The target is the small subunit of nitrite reductase (NADH) from Actinomycetes.

Target sequence: MHTAEIQLAHQGAWHTVCRYGDLLPGRGVAVLLDGEQIALFRDRAGGLYAVQNYDPFSDAYVLSRGITGSRGEVPVVFSPMYKQAFDLRTGSCLDEETAPDGTPARLLVWPVRVAPPAAR

Starting binder sequence: MRPSEVLEVSVEKVGIYDYVYGEMEVFSDGSFEIKEIVAFRDGKEYDFDELSLEDKKEVLKAAMKEMMNRLEEYLSMR

All structures and mutational effects described here come from computation, and none has been measured in the laboratory.

## Variant 1: V6A+L7V+R70N

The starting design is the first reference. On its first strand, V6 makes a backbone hydrogen bond with target S70 and L7 rests on target I67 and F78. On its helix, R70 touches target I67 and hydrogen-bonds to the G66 backbone.

The variant ranks lower and is dropped. It cannot be placed reliably on the target. The shorter side chains may pack less well, but their effects cannot be separated.

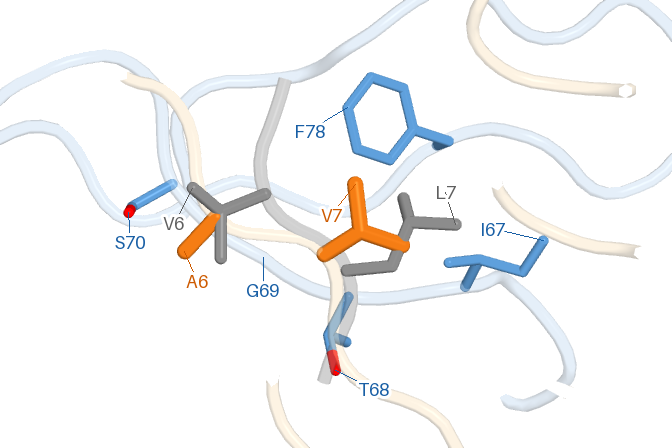
L7V and V6A near target I67, S70 and F78, with old side chains gray, new ones orange and target residues blue. Throughout, dashed lines are the polar contacts of just the one model drawn; only those that persist from model to model count as bonds in the text.

## Variant 2: E5I+S10D+Y19L

Binder E5 forms a salt bridge with target R71 and touches F78. Binder S10 and Y19 both meet target L24 and P25, with Y19 also hydrogen-bonding to target R42. The combination is predicted to weaken binding and is discarded. No dependable binding mode emerges to show which mutation is responsible.

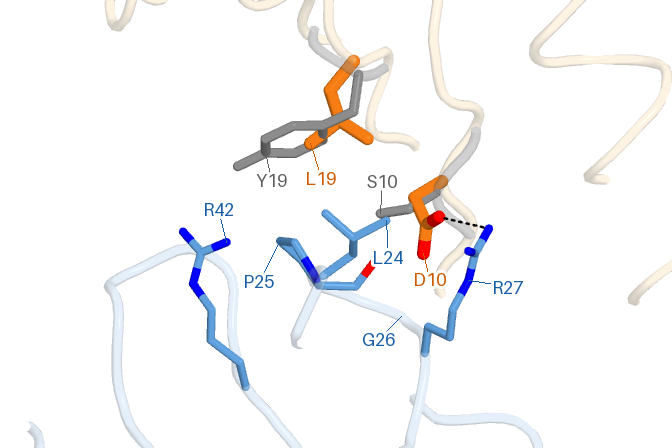
S10D and Y19L beside target L24, P25 and R42.

## Variant 3: E12F

E12, on the first strand, lies against target L24 and pairs with target R27. Phenylalanine leaves predicted affinity about the same and is not adopted. It keeps the L24 contact without the salt bridge, suggesting that the charge pair is dispensable or that nonpolar packing compensates.

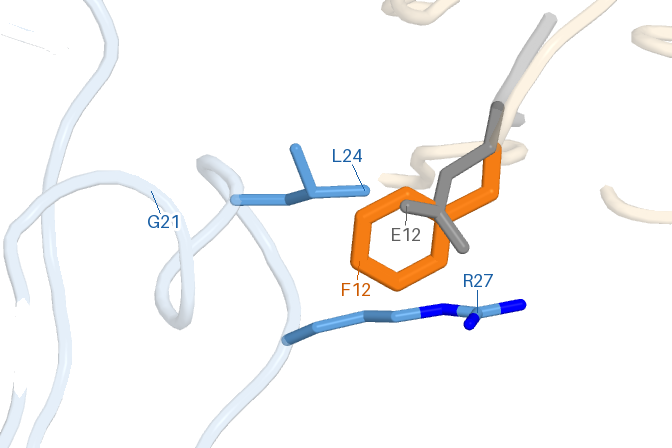
E12F with target L24 and R27.

## Variant 4: Y19E+V38I+M77L

In the binder's sheet, Y19 contacts target L24, P25 and R42, while V38 grazes target R44. Helix residue M77 sits against target I67, S79, P80 and K83. These mutations are computed to be unfavorable and are not kept.

E19 forms a salt bridge with target R42 but leaves P25. L77 touches target P80, M81 and K83, and I38 meets target R44, which loses its salt bridge to binder E45. Any of the lost contacts could contribute.

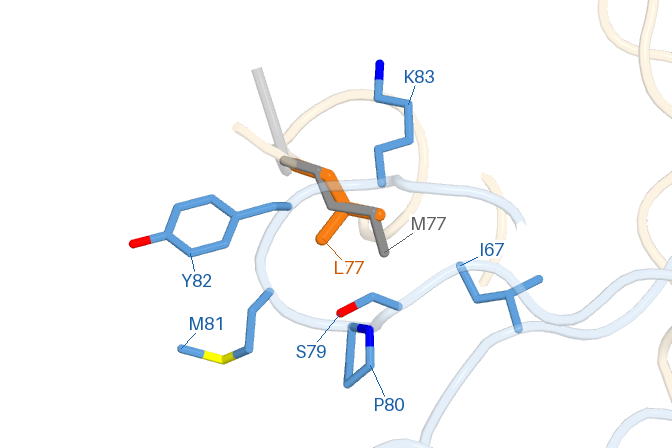
M77L among target I67 and S79 through K83.

## Variant 5: L7D

Aspartate replaces the first-strand leucine that lies on target I67 and F78. This is expected to reduce affinity sharply, so L7 stays. The complex becomes uncertain, probably because a charged group sheds water at high cost next to these hydrophobic residues.

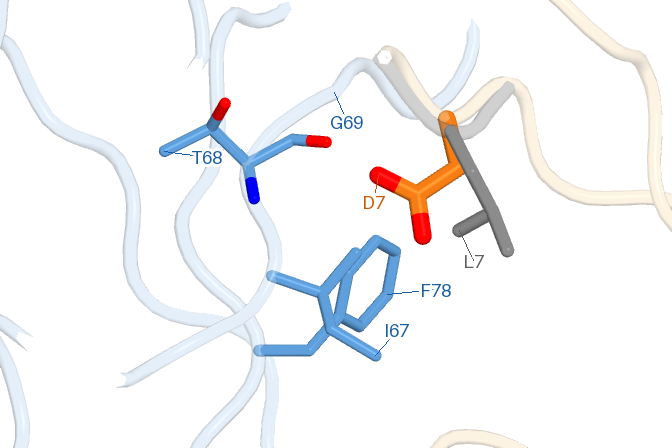
L7D, overlaid on the reference pose, near target I67 and F78.

## Variant 6: V6Q+S10T+E12W

Along the first strand, V6 pairs with the backbone of target S70, S10 contacts target L24 and P25, and E12 contacts target L24 and R27. The variant ranks lower and is set aside.

Q6 and T10 preserve the earlier contacts. W12 touches both target residues without a salt bridge, and binder R70 loses its hydrogen bond to target G66. These polar losses may matter, though no mutation is isolated.

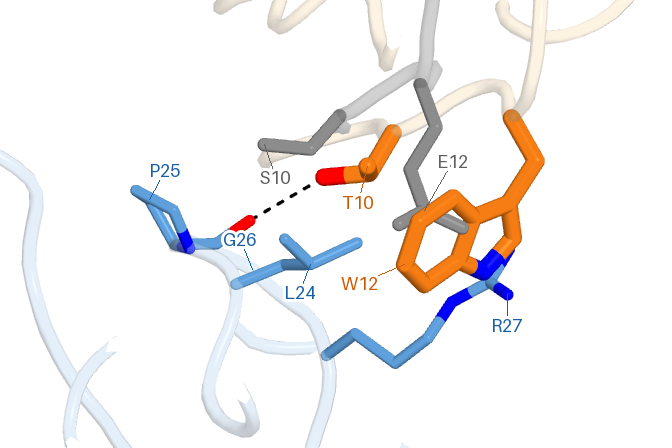
S10T and E12W along target L24 through R27.

## Variant 7: E5Q+E8K+E73D

Binder E5 contacts target R71 and F78. E8 hydrogen-bonds to target T68 through backbone and side chain and touches G69, while helix residue E73 only brushes target I67. Binding is predicted to weaken greatly, and the reference stands. With no reliable pose, one possible cause is that the more positive binder suits this arginine-rich surface poorly.

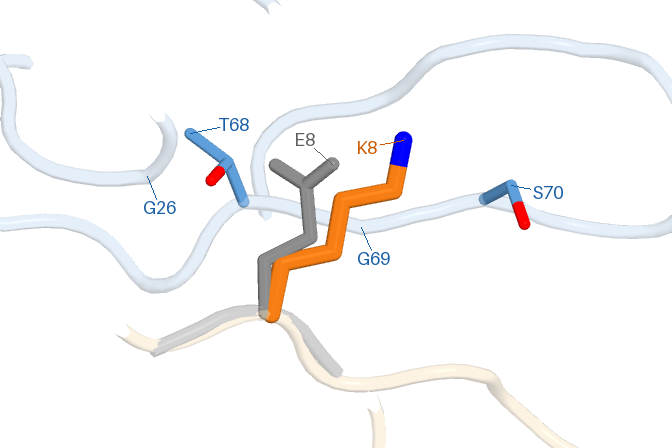
E8K, overlaid on the reference pose, near target T68 and G69.

## Variant 8: S10W

The small binder residue S10 touches target L24 and hydrogen-bonds to the P25 backbone. Tryptophan is computed to be roughly neutral and is not retained.

W10 instead bonds to the backbone of target G26 and leans on R27. Elsewhere, gains such as a salt bridge from binder D47 to target R44 may offset losses such as the contact of binder M77 with target P80.

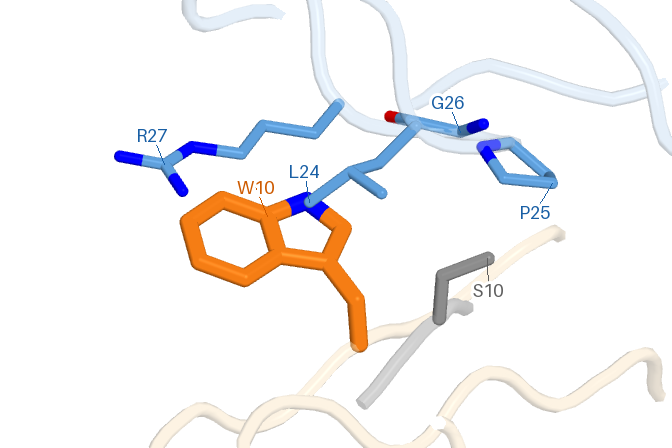
S10W beside target L24 through R27.

## Variant 9: L7E

Glutamate, longer than aspartate, takes the place of binder L7 against target I67 and F78. The variant ranks far lower and is rejected. Its placement is again unresolved. Similar results with both acids suggest that extra reach cannot make up for charge on this nonpolar patch.

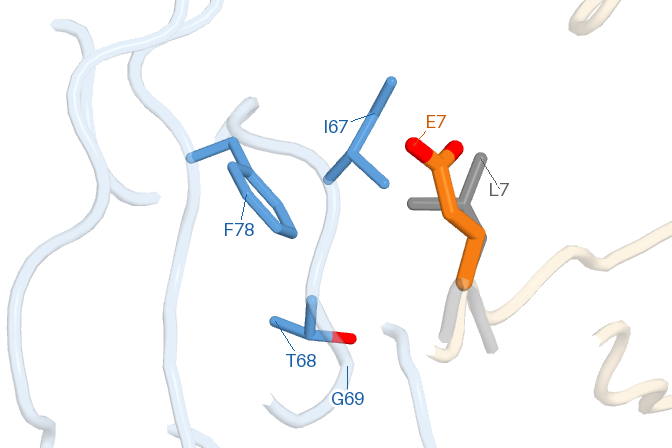
L7E with target I67 and F78.

## Variant 10: Y74E

Y74 extends from the binder's helix onto target F78 and K83. The mutation is expected to reduce affinity, so tyrosine remains. E74 lies against target G66, I67 and P80 instead, and binder M77 also loses contact with K83. The aromatic ring probably provides packing that glutamate cannot replace.

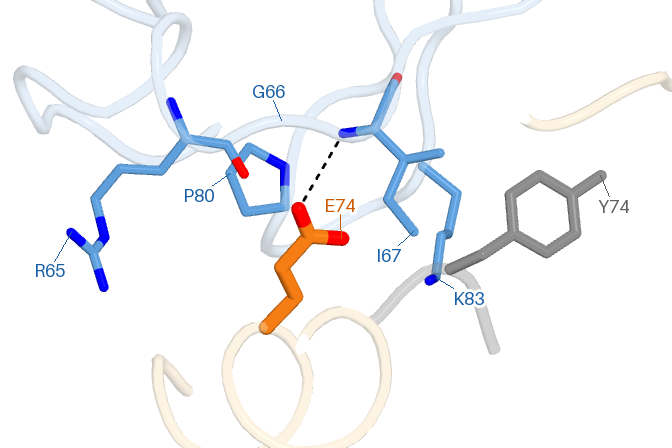
Y74E near target G66, I67, P80 and K83, with the old binder overlaid on the new pose.

## Variant 11: V6I+E8K+V38I

Binder V6 and E8 pair with the target strand at S70 and T68, respectively, and V38 lightly touches target R44. The set is computed to be strongly unfavorable and is dropped. No trustworthy pose results. E8K, shared with variant 7, is a plausible cause, although it is not tested alone.

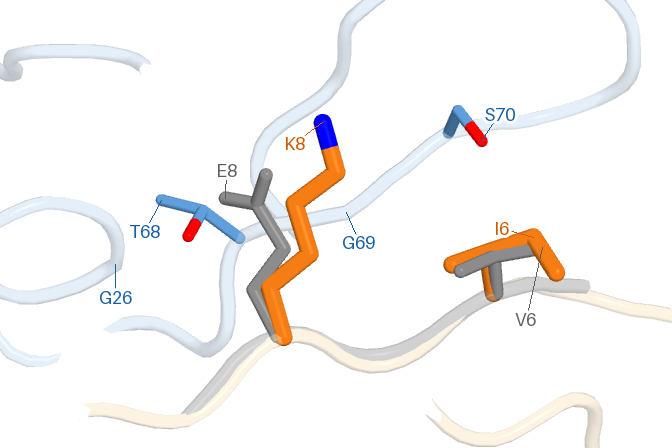
E8K and V6I, overlaid on the reference pose, along target T68 through S70.

## Variant 12: L7M

Binder L7, on target I67 and F78, becomes methionine. Predicted binding is essentially unchanged, and leucine is kept. M7 covers the same target residues. Together with the acidic substitutions, this suggests that the position needs hydrophobic character but allows some freedom of shape.

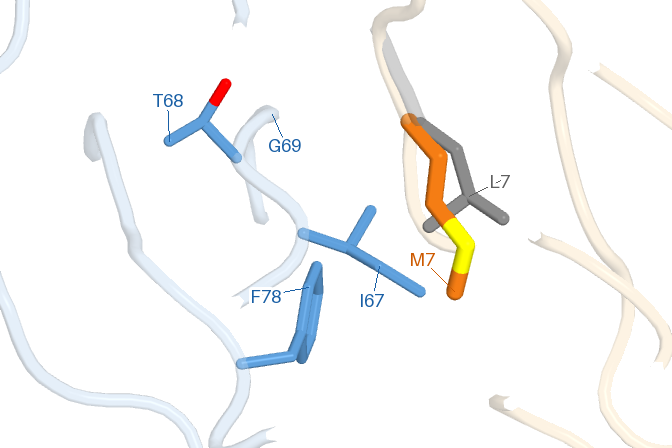
L7M against target I67 and F78.

## Variant 13: E8N

A shorter, neutral amide replaces binder E8, which hydrogen-bonds to target T68 and touches T68 and G69. The mutation is predicted to strengthen binding, and this variant becomes the reference.

N8 keeps the backbone pairing and packing with T68, but lacks the side-chain hydrogen bond and the G69 contact in this model. The contacts therefore do not explain the gain.

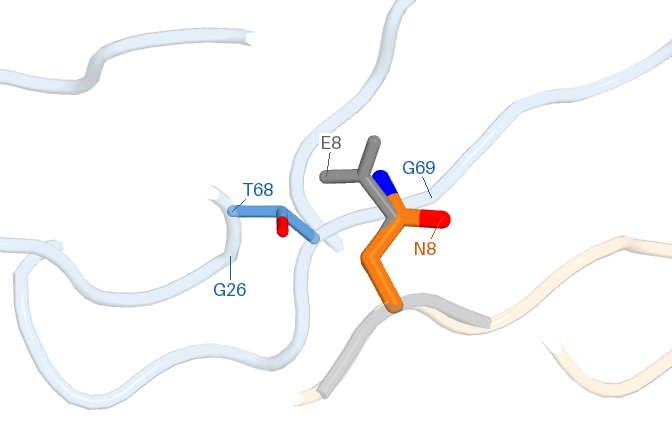
E8N beside target G26, T68 and G69.

## Variant 14: E23T

E23, on the binder's second strand, scarcely reaches target R44. The variant ranks level with the reference and is not carried forward. T23 has no persistent target contact, as fits a peripheral position, and shifts elsewhere, including a salt bridge from binder D47 to target R44, bring no evident net benefit.

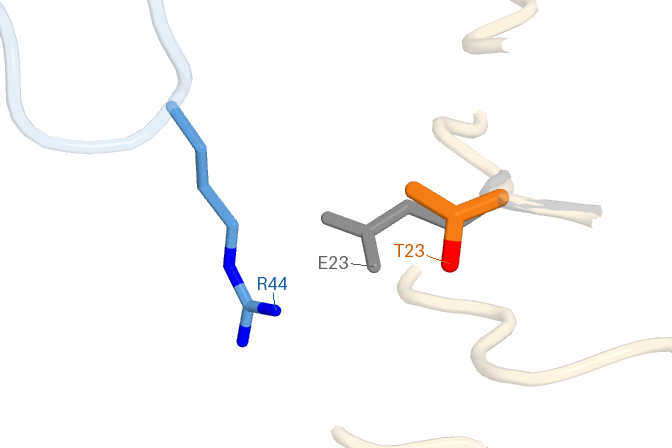
E23T near target R44.

## Variant 15: Y21F

This mutation removes the hydroxyl from Y21, a second-strand residue lying on target P25 and R44. Affinity is expected to fall, and Y21 stays.

F21 touches target P25 and G26 but not R44. Binder S10 and E12 both lose target L24, and S10 loses its hydrogen bond to P25. The hydroxyl may thus help seat the sheet against this target loop.

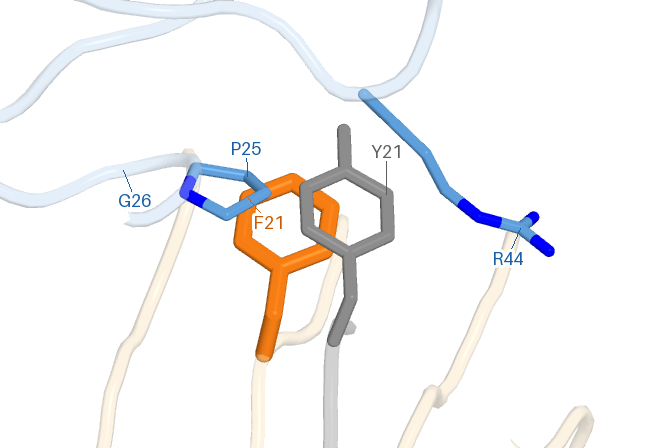
Y21F with target P25, G26 and R44.

## Variant 16: S4P

S4, in the loop before the binder's first strand, makes no lasting contact with the target. Proline is computed to be favorable and joins E8N in the reference.

P4 forms a backbone hydrogen bond with target G72, while binder P3 and E5 gain packing against target R71. Proline restricts the backbone and may hold this segment in a shape that extends the strand pairing.

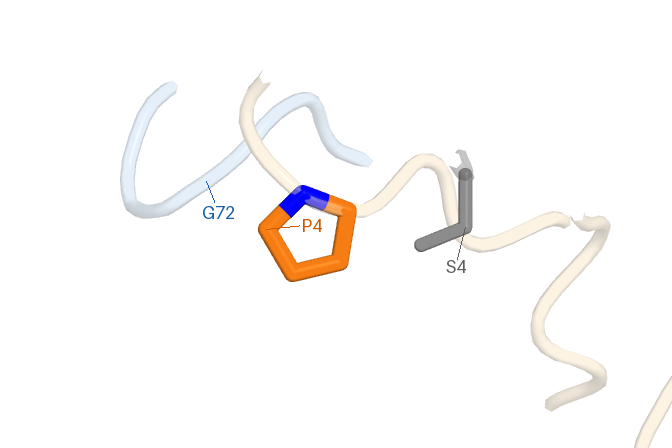
S4P next to target G72.

## Variant 17: S10T

Threonine adds a methyl group to binder S10, which touches target L24 and hydrogen-bonds to the P25 backbone. No clear change in affinity is predicted, so the reference is unchanged. T10 keeps both interactions and adds a backbone hydrogen bond to target R27, perhaps offset by the lost bond between binder R70 and target G66.

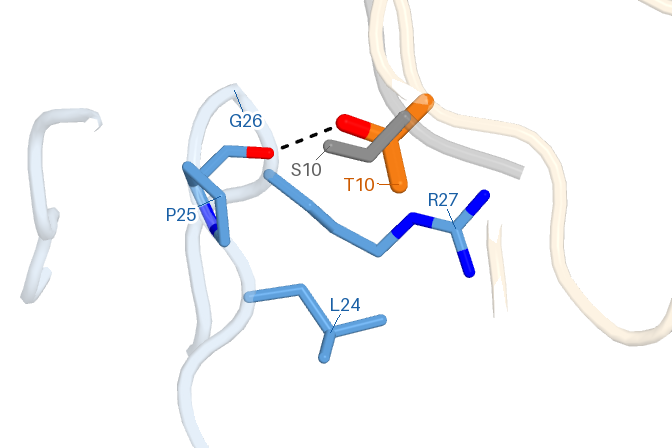
S10T with target L24, P25 and R27.

## Variant 18: E5D+S10T+R70I

Binder E5 pairs with target R71 and touches R71 and F78, S10 meets target L24 and P25, and R70 contacts target G66 and I67. Together the mutations are expected to enhance affinity, and all three enter the reference.

D5 keeps the salt bridge, T10 adds packing against target R27, and I70 rests on target I67 without bonding to G66. Binder R2 gains a salt bridge with target D95, although it lies near the like-charged R71, and P4 loses its bond to target G72. Since S10T alone is neutral, the gain may come from the shorter acid, the nonpolar isoleucine or the combination.

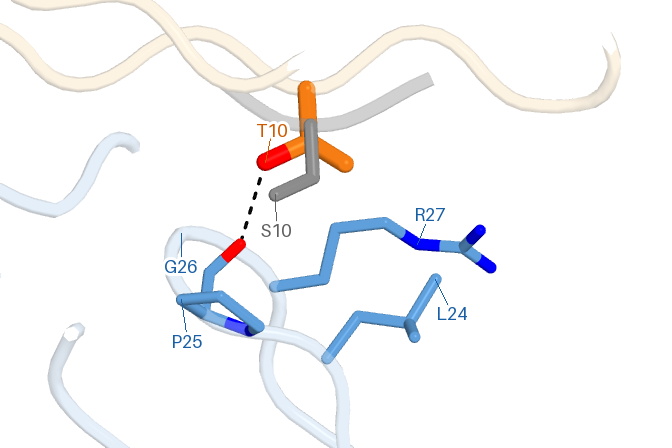
S10T alongside target L24 through R27.

## Variant 19: M77Q

In the current reference, helix residue M77 lies on target P80, Y82 and K83. The glutamine variant ranks about the same and is not adopted. Q77 touches target M81 and K83, while binder Y74 loses K83. The position appears to tolerate a polar side chain of similar length.

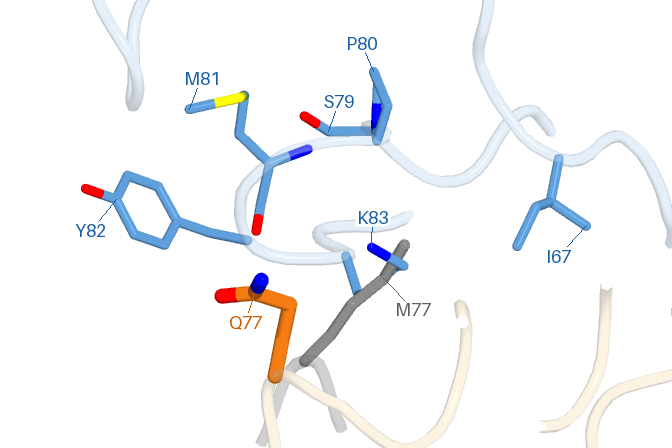
M77Q among target P80, M81, Y82 and K83.

## Final design and target preferences

The best design is variant 18, which carries S4P+E5D+E8N+S10T+R70I. It ranks far higher than the starting design, and its interface is predicted with confidence.

Final binder sequence: MRPPDVLNVTVEKVGIYDYVYGEMEVFSDGSFEIKEIVAFRDGKEYDFDELSLEDKKEVLKAAMKEMMNILEEYLSMR

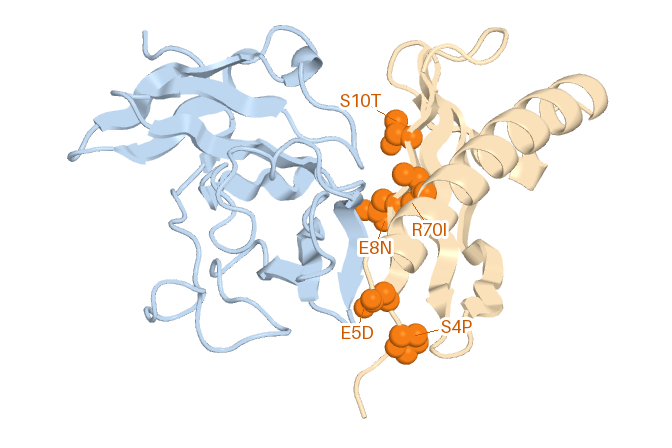
The final complex, with the target pale blue, the binder pale orange and side chains that differ from the start as orange spheres.

The predictions favor a binder strand that pairs with target S70 and T68 through the backbone of positions 6 and 8, with hydrophobic cover over target I67 and F78. Leucine or methionine suits binder position 7, and tyrosine is preferred to glutamate at 74. Asparagine at 8 and proline at 4 each improve predicted binding as single mutations. Aspartate at 5, facing target R71, and isoleucine at 70, on target I67, are supported only as part of a combination.

On the binder's sheet, the favored design places Y19 and Y21 against target P25 and pairs E36 and E45 with target R44. Binder positions 10, 12, 23 and 77 accept the single substitutions tried with little computed effect.

The predictions argue most clearly against an acid at binder position 7, and also against glutamate at 74 and removal of the Y21 hydroxyl. Lysine at 8 and replacement of Y19 also look best avoided, although that evidence comes only from variants with several mutations.